# A minibinder against Actinomadura MlaD

Target, the ABC-type transporter Mla subunit MlaD from Actinomadura (possibly one domain of it): MSQNDDYRINITGNVSGQVGSGRNVHQTQNVGAARADEVTAALDRLEDLLRRHADRLAEADRATRDVEALRRELQEPDPDPEALRDTTGRLARRVAGVTVLVEAVNGLTALLGLGG

Starting binder, 69 residues: SEDEELEDFFEFVIDILYAAYKRPPNKNISPEEFWEKVKNSPSFRGLFKSAGGLEELREKFIAYIEERQ

Predicted structure:
Amino acid sequence: MSQNDDYRINITGNVSGQVGSGRNVHQTQNVGAARADEVTAALDRLEDLLRRHADRLAEADRATRDVEALRRELQEPDPDPEALRDTTGRLARRVAGVTVLVEAVNGLTALLGLGG
Amino acid sequence: SEDEELEDFFEFVIDILYAAYKRPPNKNISPEEFWEKVKNSPSFRGLFKSAGGLEELREKFIAYIEERQ
Repeated sequence: MSQNDDYRINITGNVSGQVGSGRNVHQTQNVGAARADEVTAALDRLEDLLRRHADRLAEADRATRDVEALRRELQEPDPDPEALRDTTGRLARRVAGVTVLVEAVNGLTALLGLGG
Repeated sequence: SEDEELEDFFEFVIDILYAAYKRPPNKNISPEEFWEKVKNSPSFRGLFKSAGGLEELREKFIAYIEERQ
């Protein structure tokens, strides 16, 4: 099972920002930012929540594009933390009237290790 | 409603926890043991600050996993 293998965390806590070009990413890092799988699940669910609550947002389409931008940046070999902060900040402002979305964006921000 | 929003947020957290639980070696321990480990983990601590009602979230997570085993 060499192709498309998921590297597992042998301990809770995961690689902090190192998801290289890595076809063979061997991750034995300690506690830190969430693994790519957790972040992907967060982004997928956040998109679903944005869709469910779109009628409560003035800029729902732009909020969805912010999530897409986060996904694209996180796929880069060396994601730029400032780009991530800028995009999550924009997203947070765009969802500010909807409590569940604010909480989900805060949770995503914490998973990414960006300050909360 | 507030109840619906709380459930939506629990779904968000549970999806994230399930993604972690599915990976070895986590899937080799009970969901109760996994919960204890992650609630103190720096990676997930921020999620739990927002979750309110941690006992309810725990129960829903365990039920979610049992449903899928």

The site was a helical face of the target, where nonpolar A42, L49, V100, A104 and L111 lay among charged D37, E38, R45, R52, R56 and E103. The binder laid helix 1 across it, with F9, F12 and I16 against the nonpolar patch and acidic side chains facing the arginines. Its helix 3 met target E103, G107 and L111.

All structures and outcomes here were computed, with each effect on binding inferred from a predicted interface rather than measured. Each step was made on the template, the best design up to that point, and compared with it. Substitutions always refer to the binder.

## Helix 1 around target R45

Step 1. Relative to the starting template, E11D made an equivalent predicted binder and was not kept. Binder E11 had formed salt bridges with target R45 and R52, whereas the shorter aspartate only rested against R45. The pose shifted, and binder F9 lost contact with target A104. The tie suggested that ion pairing at position 11 was dispensable.

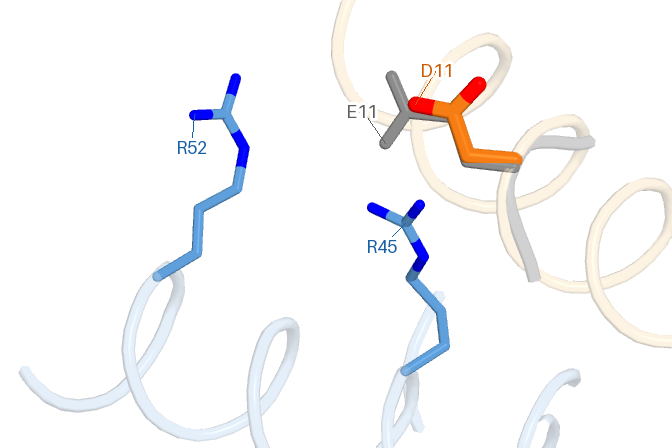
E11D near target R45 and R52, with the old side chain gray, the new one orange and target residues blue. Only one of the repeated predictions is pictured each time, with dashes for its possible hydrogen bonds; a bond that most other predictions lack is treated as absent in the text.

Step 2. E11Q, I16V, S43A and G53D vs. the template: stronger predicted binding, in a shifted pose. Binder Q11 gave up the salt bridges and only grazed target R45, while the smaller V16 kept the contacts with target E38, A42 and L111. In helix 3, A43 traded a hydrogen bond to the backbone of target G32 for a faint touch on A110. Position 53 had no steady contact before or after. The contacts did not explain the gain, and all four substitutions entered the template together.

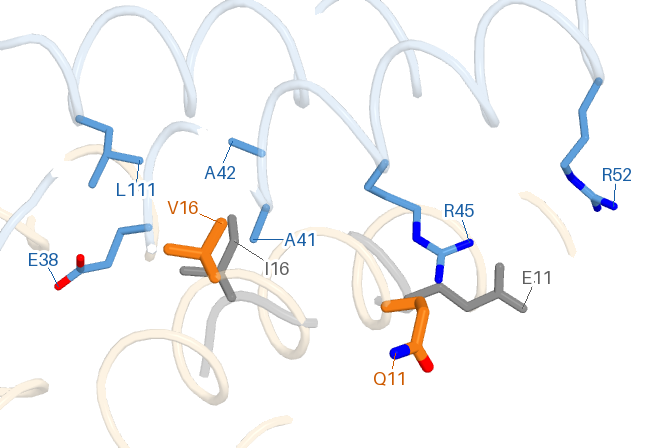
I16V and E11Q with target E38, A42, R45, R52 and L111.

Step 3. With F9M, A20V, F34L and A43G, the binder's predicted hold loosened sharply, and no reliable pose emerged. Binder F9 had lain against target E103 and A104, and A20 against E38. Binder A43 had only brushed the target, and F34, in helix 2, had no steady contact. Losing aromatic rings or putting glycine in a helix could have mattered, but the effects could not be separated.

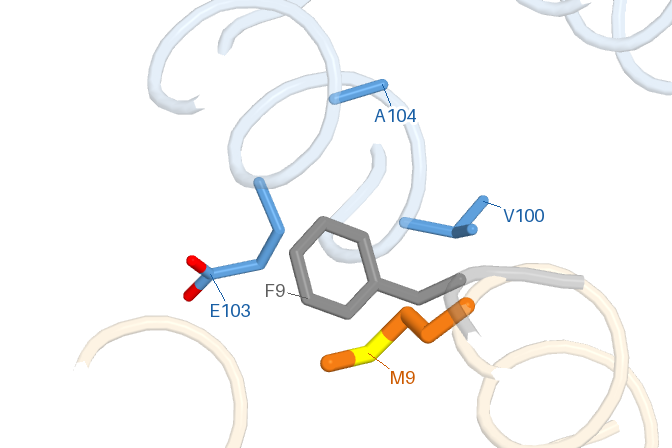
F9M beside target V100, E103 and A104.

Step 4. The predicted verdict on D15S was greatly reduced binding. Binder D15 had formed a salt bridge with target R45, while the short, neutral serine hardly reached A41 and R45. Binder S50 also lost contact with target E103. As a lone substitution, this pointed to the carboxylate at position 15 as an important partner for the arginine.

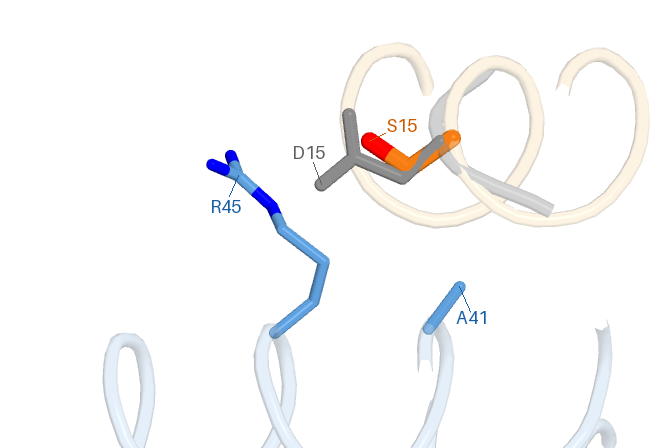
D15S beside target A41 and R45.

Step 5. When V16L, A20K and F34M were introduced, predicted binding was severely weakened, and the binder could not be placed with confidence. Binder V16 had sat against target E38, A42 and L111, and A20 against E38, while F34 had no steady contact. Lysine might seem a good match for target E38, but a long side chain may not fit where alanine lies so close. Leucine's different branching was another possible cause.

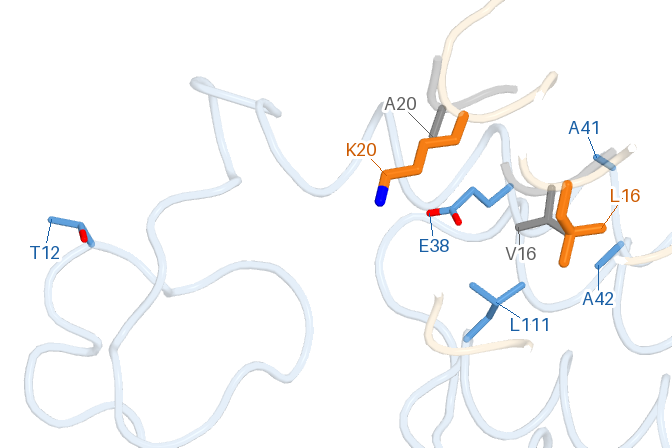
V16L and A20K with target E38, A41, A42 and L111.

Step 6. Next came Q11M, F12Y, G46A and S50D, which left predicted binding about the same and were not kept. Binder Y12 preserved the ring's contacts with target A42, R45 and A104, added L49, and hydrogen-bonded to the backbone of A104 and L108. However, binder D50 brought a negative charge close to target E103, where serine had been neutral. Positions 11 and 46 still only skimmed target R45 and A110, respectively. The new hydrogen bonds and the repulsion may have cancelled out.

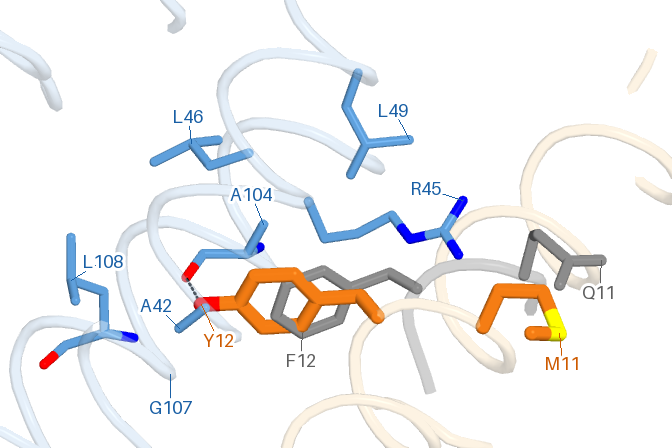
F12Y and Q11M with target A42, R45, L49, A104 and L108.

## The patch at target L49, R52 and H53

Step 7. Relative to the template, D8L, K37L and F44M made a far poorer predicted binder, docked in a different pose. Binder D8 had touched target L49, paired with R52 and hydrogen-bonded to H53. Leucine could make neither polar interaction and lay instead against target T99, V100 and E103. Binder M44 lost the contacts that phenylalanine had made with target I11 and L111, and position 37 remained out of steady contact. Either the lost acid or the lost ring could have unseated the binder.

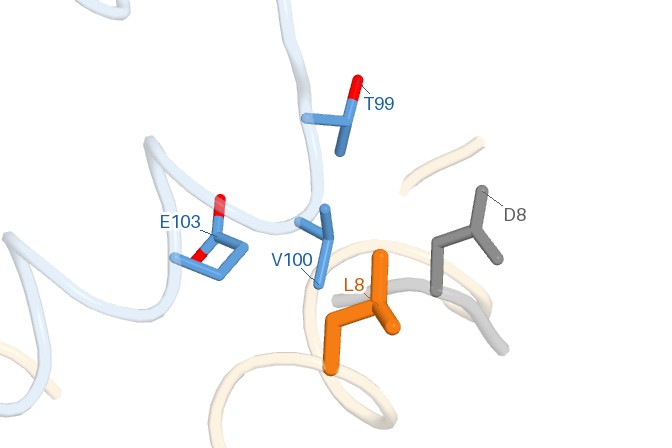
D8L with target T99, V100 and E103, the old binder laid onto the new pose.

Step 8. D8E vs. the template: stronger predicted binding, so E8 was carried forward. Glutamate made the same contacts as aspartate, lying against target L49 with a salt bridge to R52 and a hydrogen bond to H53. Its extra methylene may have let the carboxylate reach these partners with less strain, and glutamate also suits a helix better.

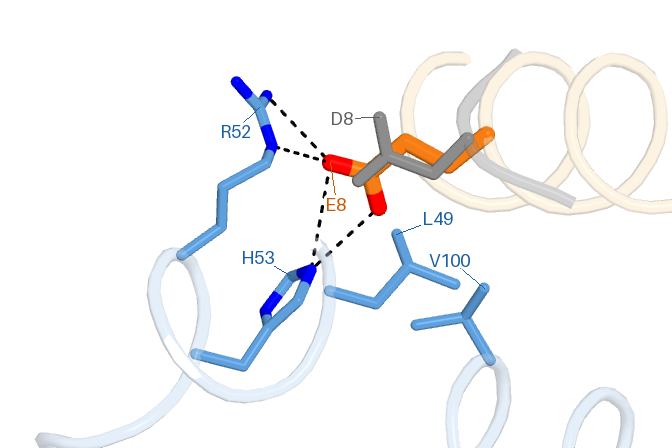
D8E with target L49, R52, H53 and V100.

## Helices 1 and 3 around target E103

Step 9. With E5L, F9E, A20S and R23V, the predicted hold loosened drastically, leaving no dependable pose. Binder E5 had paired with target R56, lain against V100 and hydrogen-bonded to its backbone. Binder R23, in the loop after helix 1, had paired with target E38, which A20 also touched. The substitutions removed these complementary charges and replaced the ring beside target E103 with an acid, any of which could have hurt.

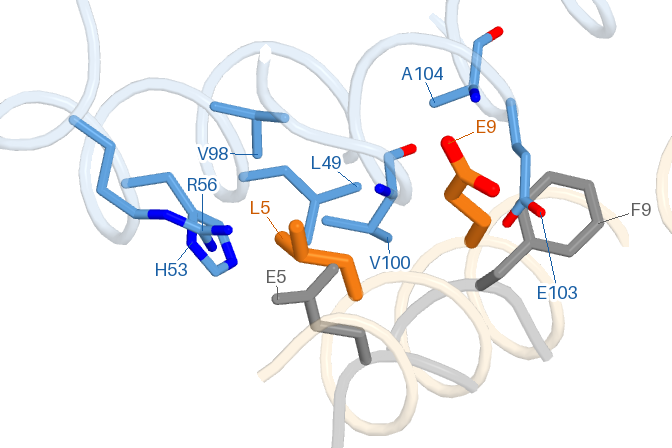
F9E and E5L near target R56, V100, E103 and A104, the variant laid onto the earlier design's pose.

Step 10. The predicted verdict on F9H, F12V and L47F was much reduced binding, with no trustworthy placement. Binder F12 had covered target A42, R45 and A104, a span probably too wide for valine. Histidine put a smaller, more polar ring where F9 had met target E103 and A104. In helix 3, phenylalanine added bulk where L47 had rested on target G107.

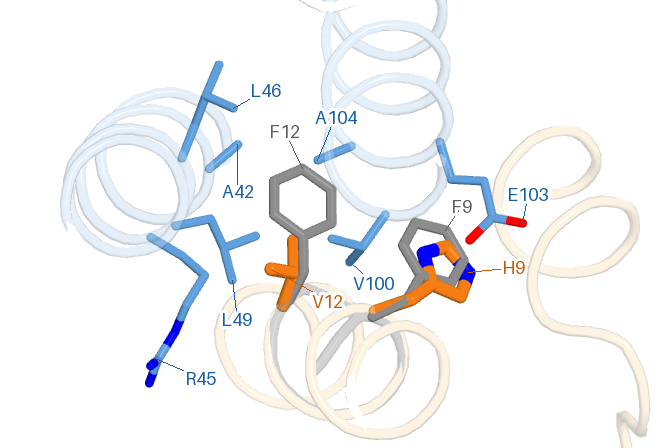
F12V and F9H near target A42, R45, E103 and A104, the variant laid onto the earlier design's pose.

Step 11. When D15S, Y18F and F34L were introduced, predicted binding was greatly weakened, and the pose became uncertain. Neither binder Y18 nor F34 had steadily touched the target. Removing the salt bridge from binder D15 to target R45 was the likeliest cause, given step 4.

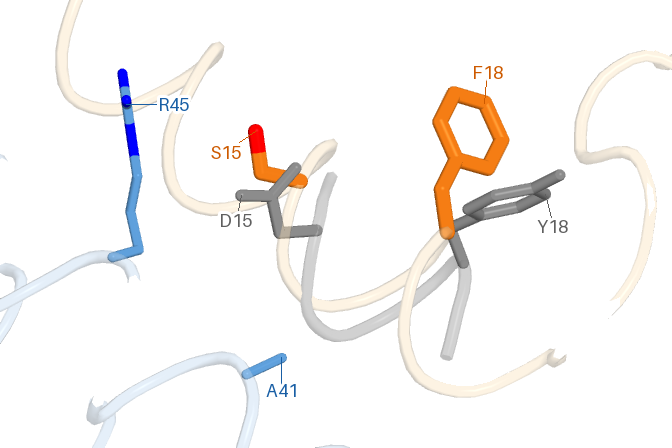
D15S and Y18F, with target A41 and R45.

Step 12. The combination of E5L, E8A, F9V and G46N badly hurt predicted binding and gave no credible pose. Binder E5 and E8 had been the acidic partners of target R56, R52 and H53, a role that leucine and alanine could not fill. Valine also removed the ring beside target E103 and A104, while position 46 had only brushed A110. The start of helix 1 had probably lost too much of its anchoring.

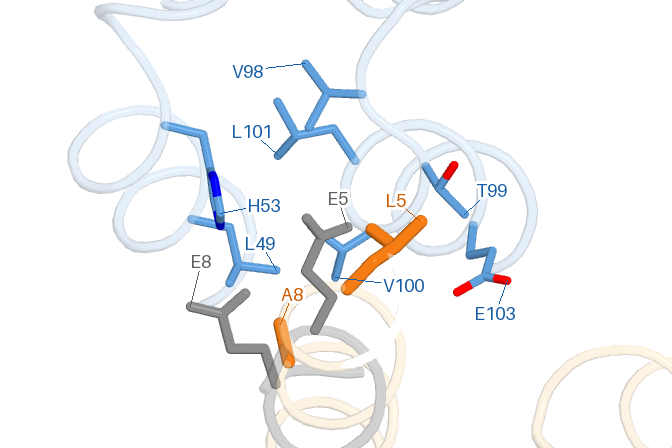
E5L and E8A near target L49, H53 and V100, the variant laid onto the earlier design's pose.

Step 13. Relative to the template, F9Y, G46V and S50A made a better predicted binder, and all three were carried forward. Binder V46 settled against target N106 and A110, where glycine had scarcely made contact. Binder Y9 and A50 both stayed against target E103, though the ring left A104. As the pose shifted, binder E5 gained contact with target H53 and lost its hydrogen bond to the V100 backbone. Fuller packing by helix 3 was a plausible explanation, but no substitution was tested alone.

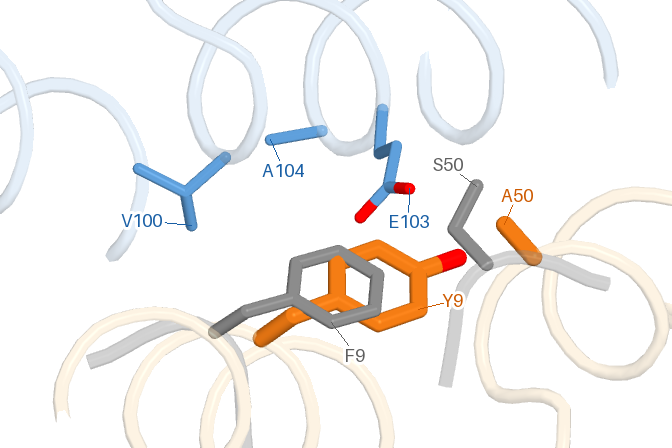
F9Y and S50A with target V100, E103 and A104.

## Along helix 1 toward target D37 and E38

Step 14. D15S, K37A and N40R vs. the template: far weaker predicted binding. Binder S15 touched target R45 but could not replace the salt bridge, and positions 37 and 40 had no steady contact in either form. In the shifted pose, binder V16 traded target L111 for A41, and A19 left target D37. Binder E5 left target H53 but regained its bond to the V100 backbone, and Y9 reached target A104. These gains apparently could not offset the missing charge at position 15.

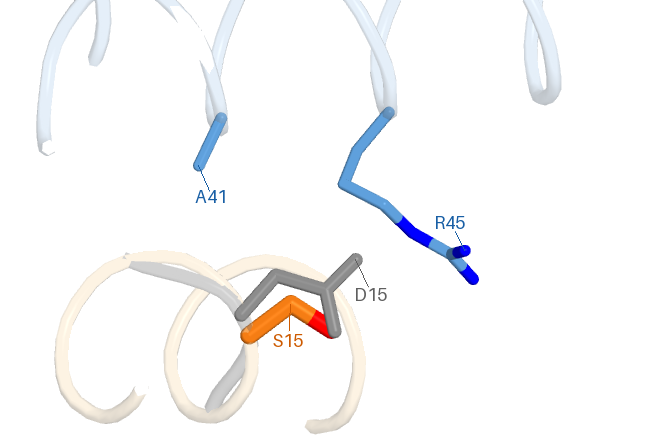
D15S next to target A41 and R45.

Step 15. With E8D, Q11N and A19S, the predicted hold loosened greatly. In this template, binder E8 lay against target L49 and H53 and hydrogen-bonded to H53, without pairing with R52. Aspartate restored that salt bridge and kept the hydrogen bond, but no longer packed against H53. Binder N11 lost a faint contact with target R45, and S19 still touched target D37. The direction agreed with step 8, though the contacts did not explain so large a drop.

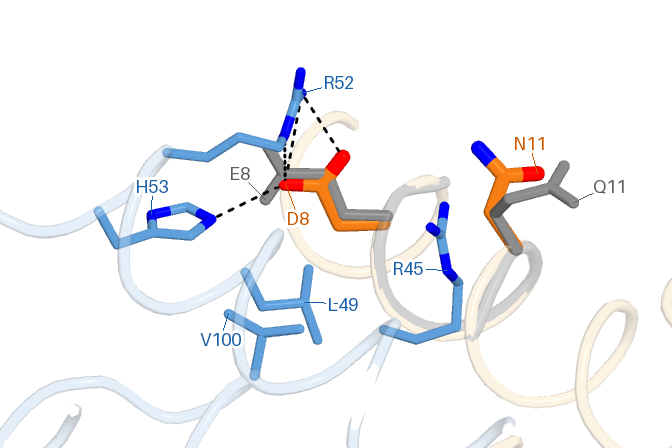
E8D and Q11N with target R45, L49, R52 and H53.

Step 16. The predicted verdict on Y9I, A19G and N26K was reduced binding. Binder I9 lay against target V100 instead of E103, and G19 only grazed target D37 and E38, where alanine had rested on D37. In the loop, K26 lost a marginal contact with target Y7. The loss of the ring or of alanine's helix-stabilizing methyl group may have been responsible.

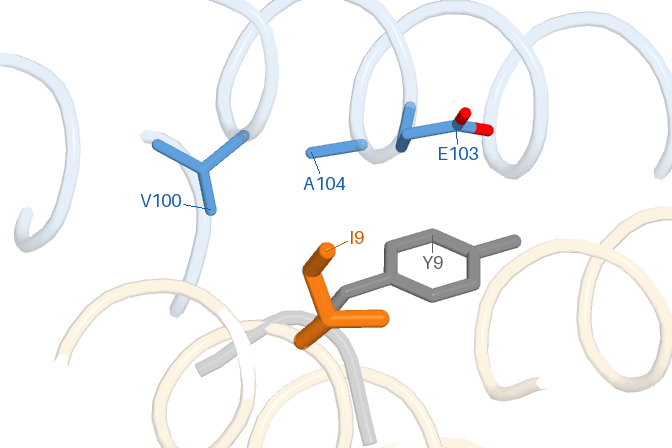
Y9I with target V100, E103 and A104.

Step 17. When A19V, A20I and P42T were introduced, predicted binding was sharply weakened, with no convincing pose. Binder A19 and A20 had lain against target D37 and E38, respectively, and P42, in helix 3, against target R8. Beta-branched side chains may have crowded this close approach, though the loss of proline could also have contributed.

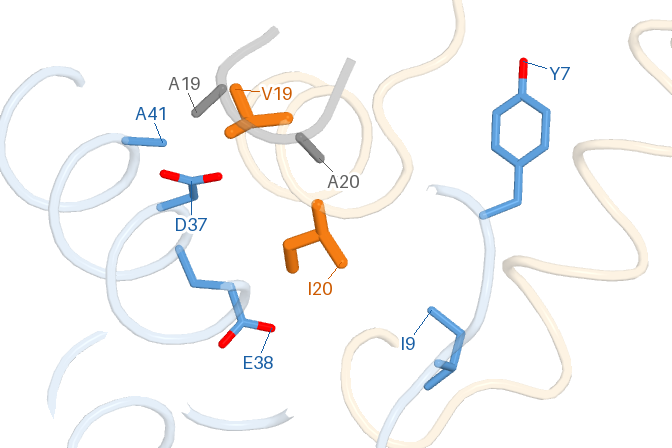
A19V and A20I with target Y7, D37, E38 and A41.

Step 18. The set E8M, Y9M and A43S strongly hurt predicted binding, and the binder found no well-defined position. Methionine could replace neither the carboxylate that binder E8 offered target H53 nor the flat ring that Y9 laid against target E103. Binder A43 had only skimmed target R35 and L111, so the helix 1 substitutions seemed the likelier cause.

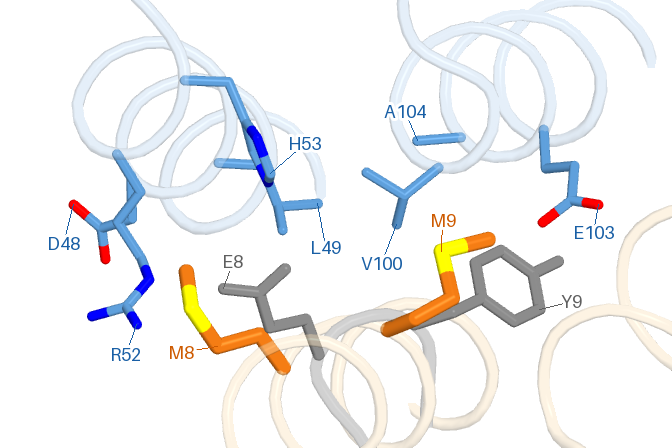
E8M and Y9M with target L49, R52, H53 and E103.

## The interface as a whole

The best design came from step 13 and carried D8E, F9Y, E11Q, I16V, S43A, G46V, S50A and G53D. It had a confidently modelled interface and was predicted to bind far better than the starting design.

Its sequence: SEDEELEEYFQFVIDVLYAAYKRPPNKNISPEEFWEKVKNSPAFRVLFKAAGDLEELREKFIAYIEERQ

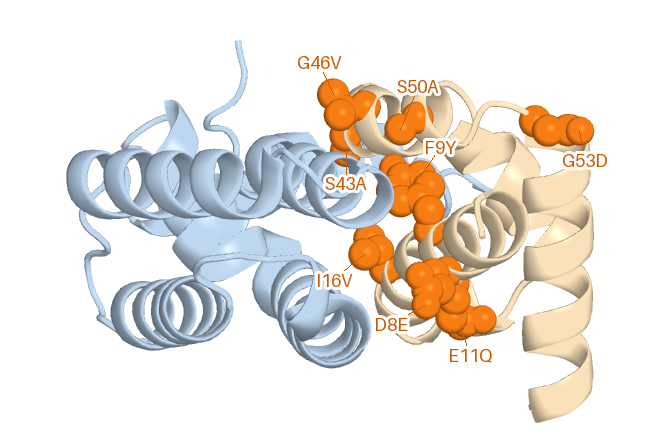
The whole final complex, with the target pale blue, the binder pale orange and side chains that differ from the start as orange spheres.

The predictions favored a helix 1 with nonpolar side chains against the target's central patch and complementary charges around it. The firmest evidence, from single substitutions, was for an acid at binder position 15 facing target R45, and for glutamate over aspartate at position 8, beside target L49 and H53. Position 11 needed no charge. The best design also kept binder E5 paired with target R56, and binder R23 with target D37 and E38.

Grouped substitutions gave more tentative support to aromatic rings at binder position 9, against target E103, and position 12, over target A42, R45, L49 and A104. They were also consistent with valine at 16 and alanines at 19 and 20, where helix 1 passed close to target D37 and E38. In helix 3, the favored design set F44 and L47 against target L111, V46 against target N106 and A110, and A50 against target E103. Binder F34, V38 and F44 met target Y7, and P42 met target R8.

The predictions argued against removing the acids at binder positions 5, 8 and 15, replacing the phenylalanine or tyrosine rings at 9, 12 and 44 with other side-chain types, or enlarging the alanines at 19 and 20. Of these, only the loss of D15 was tested alone.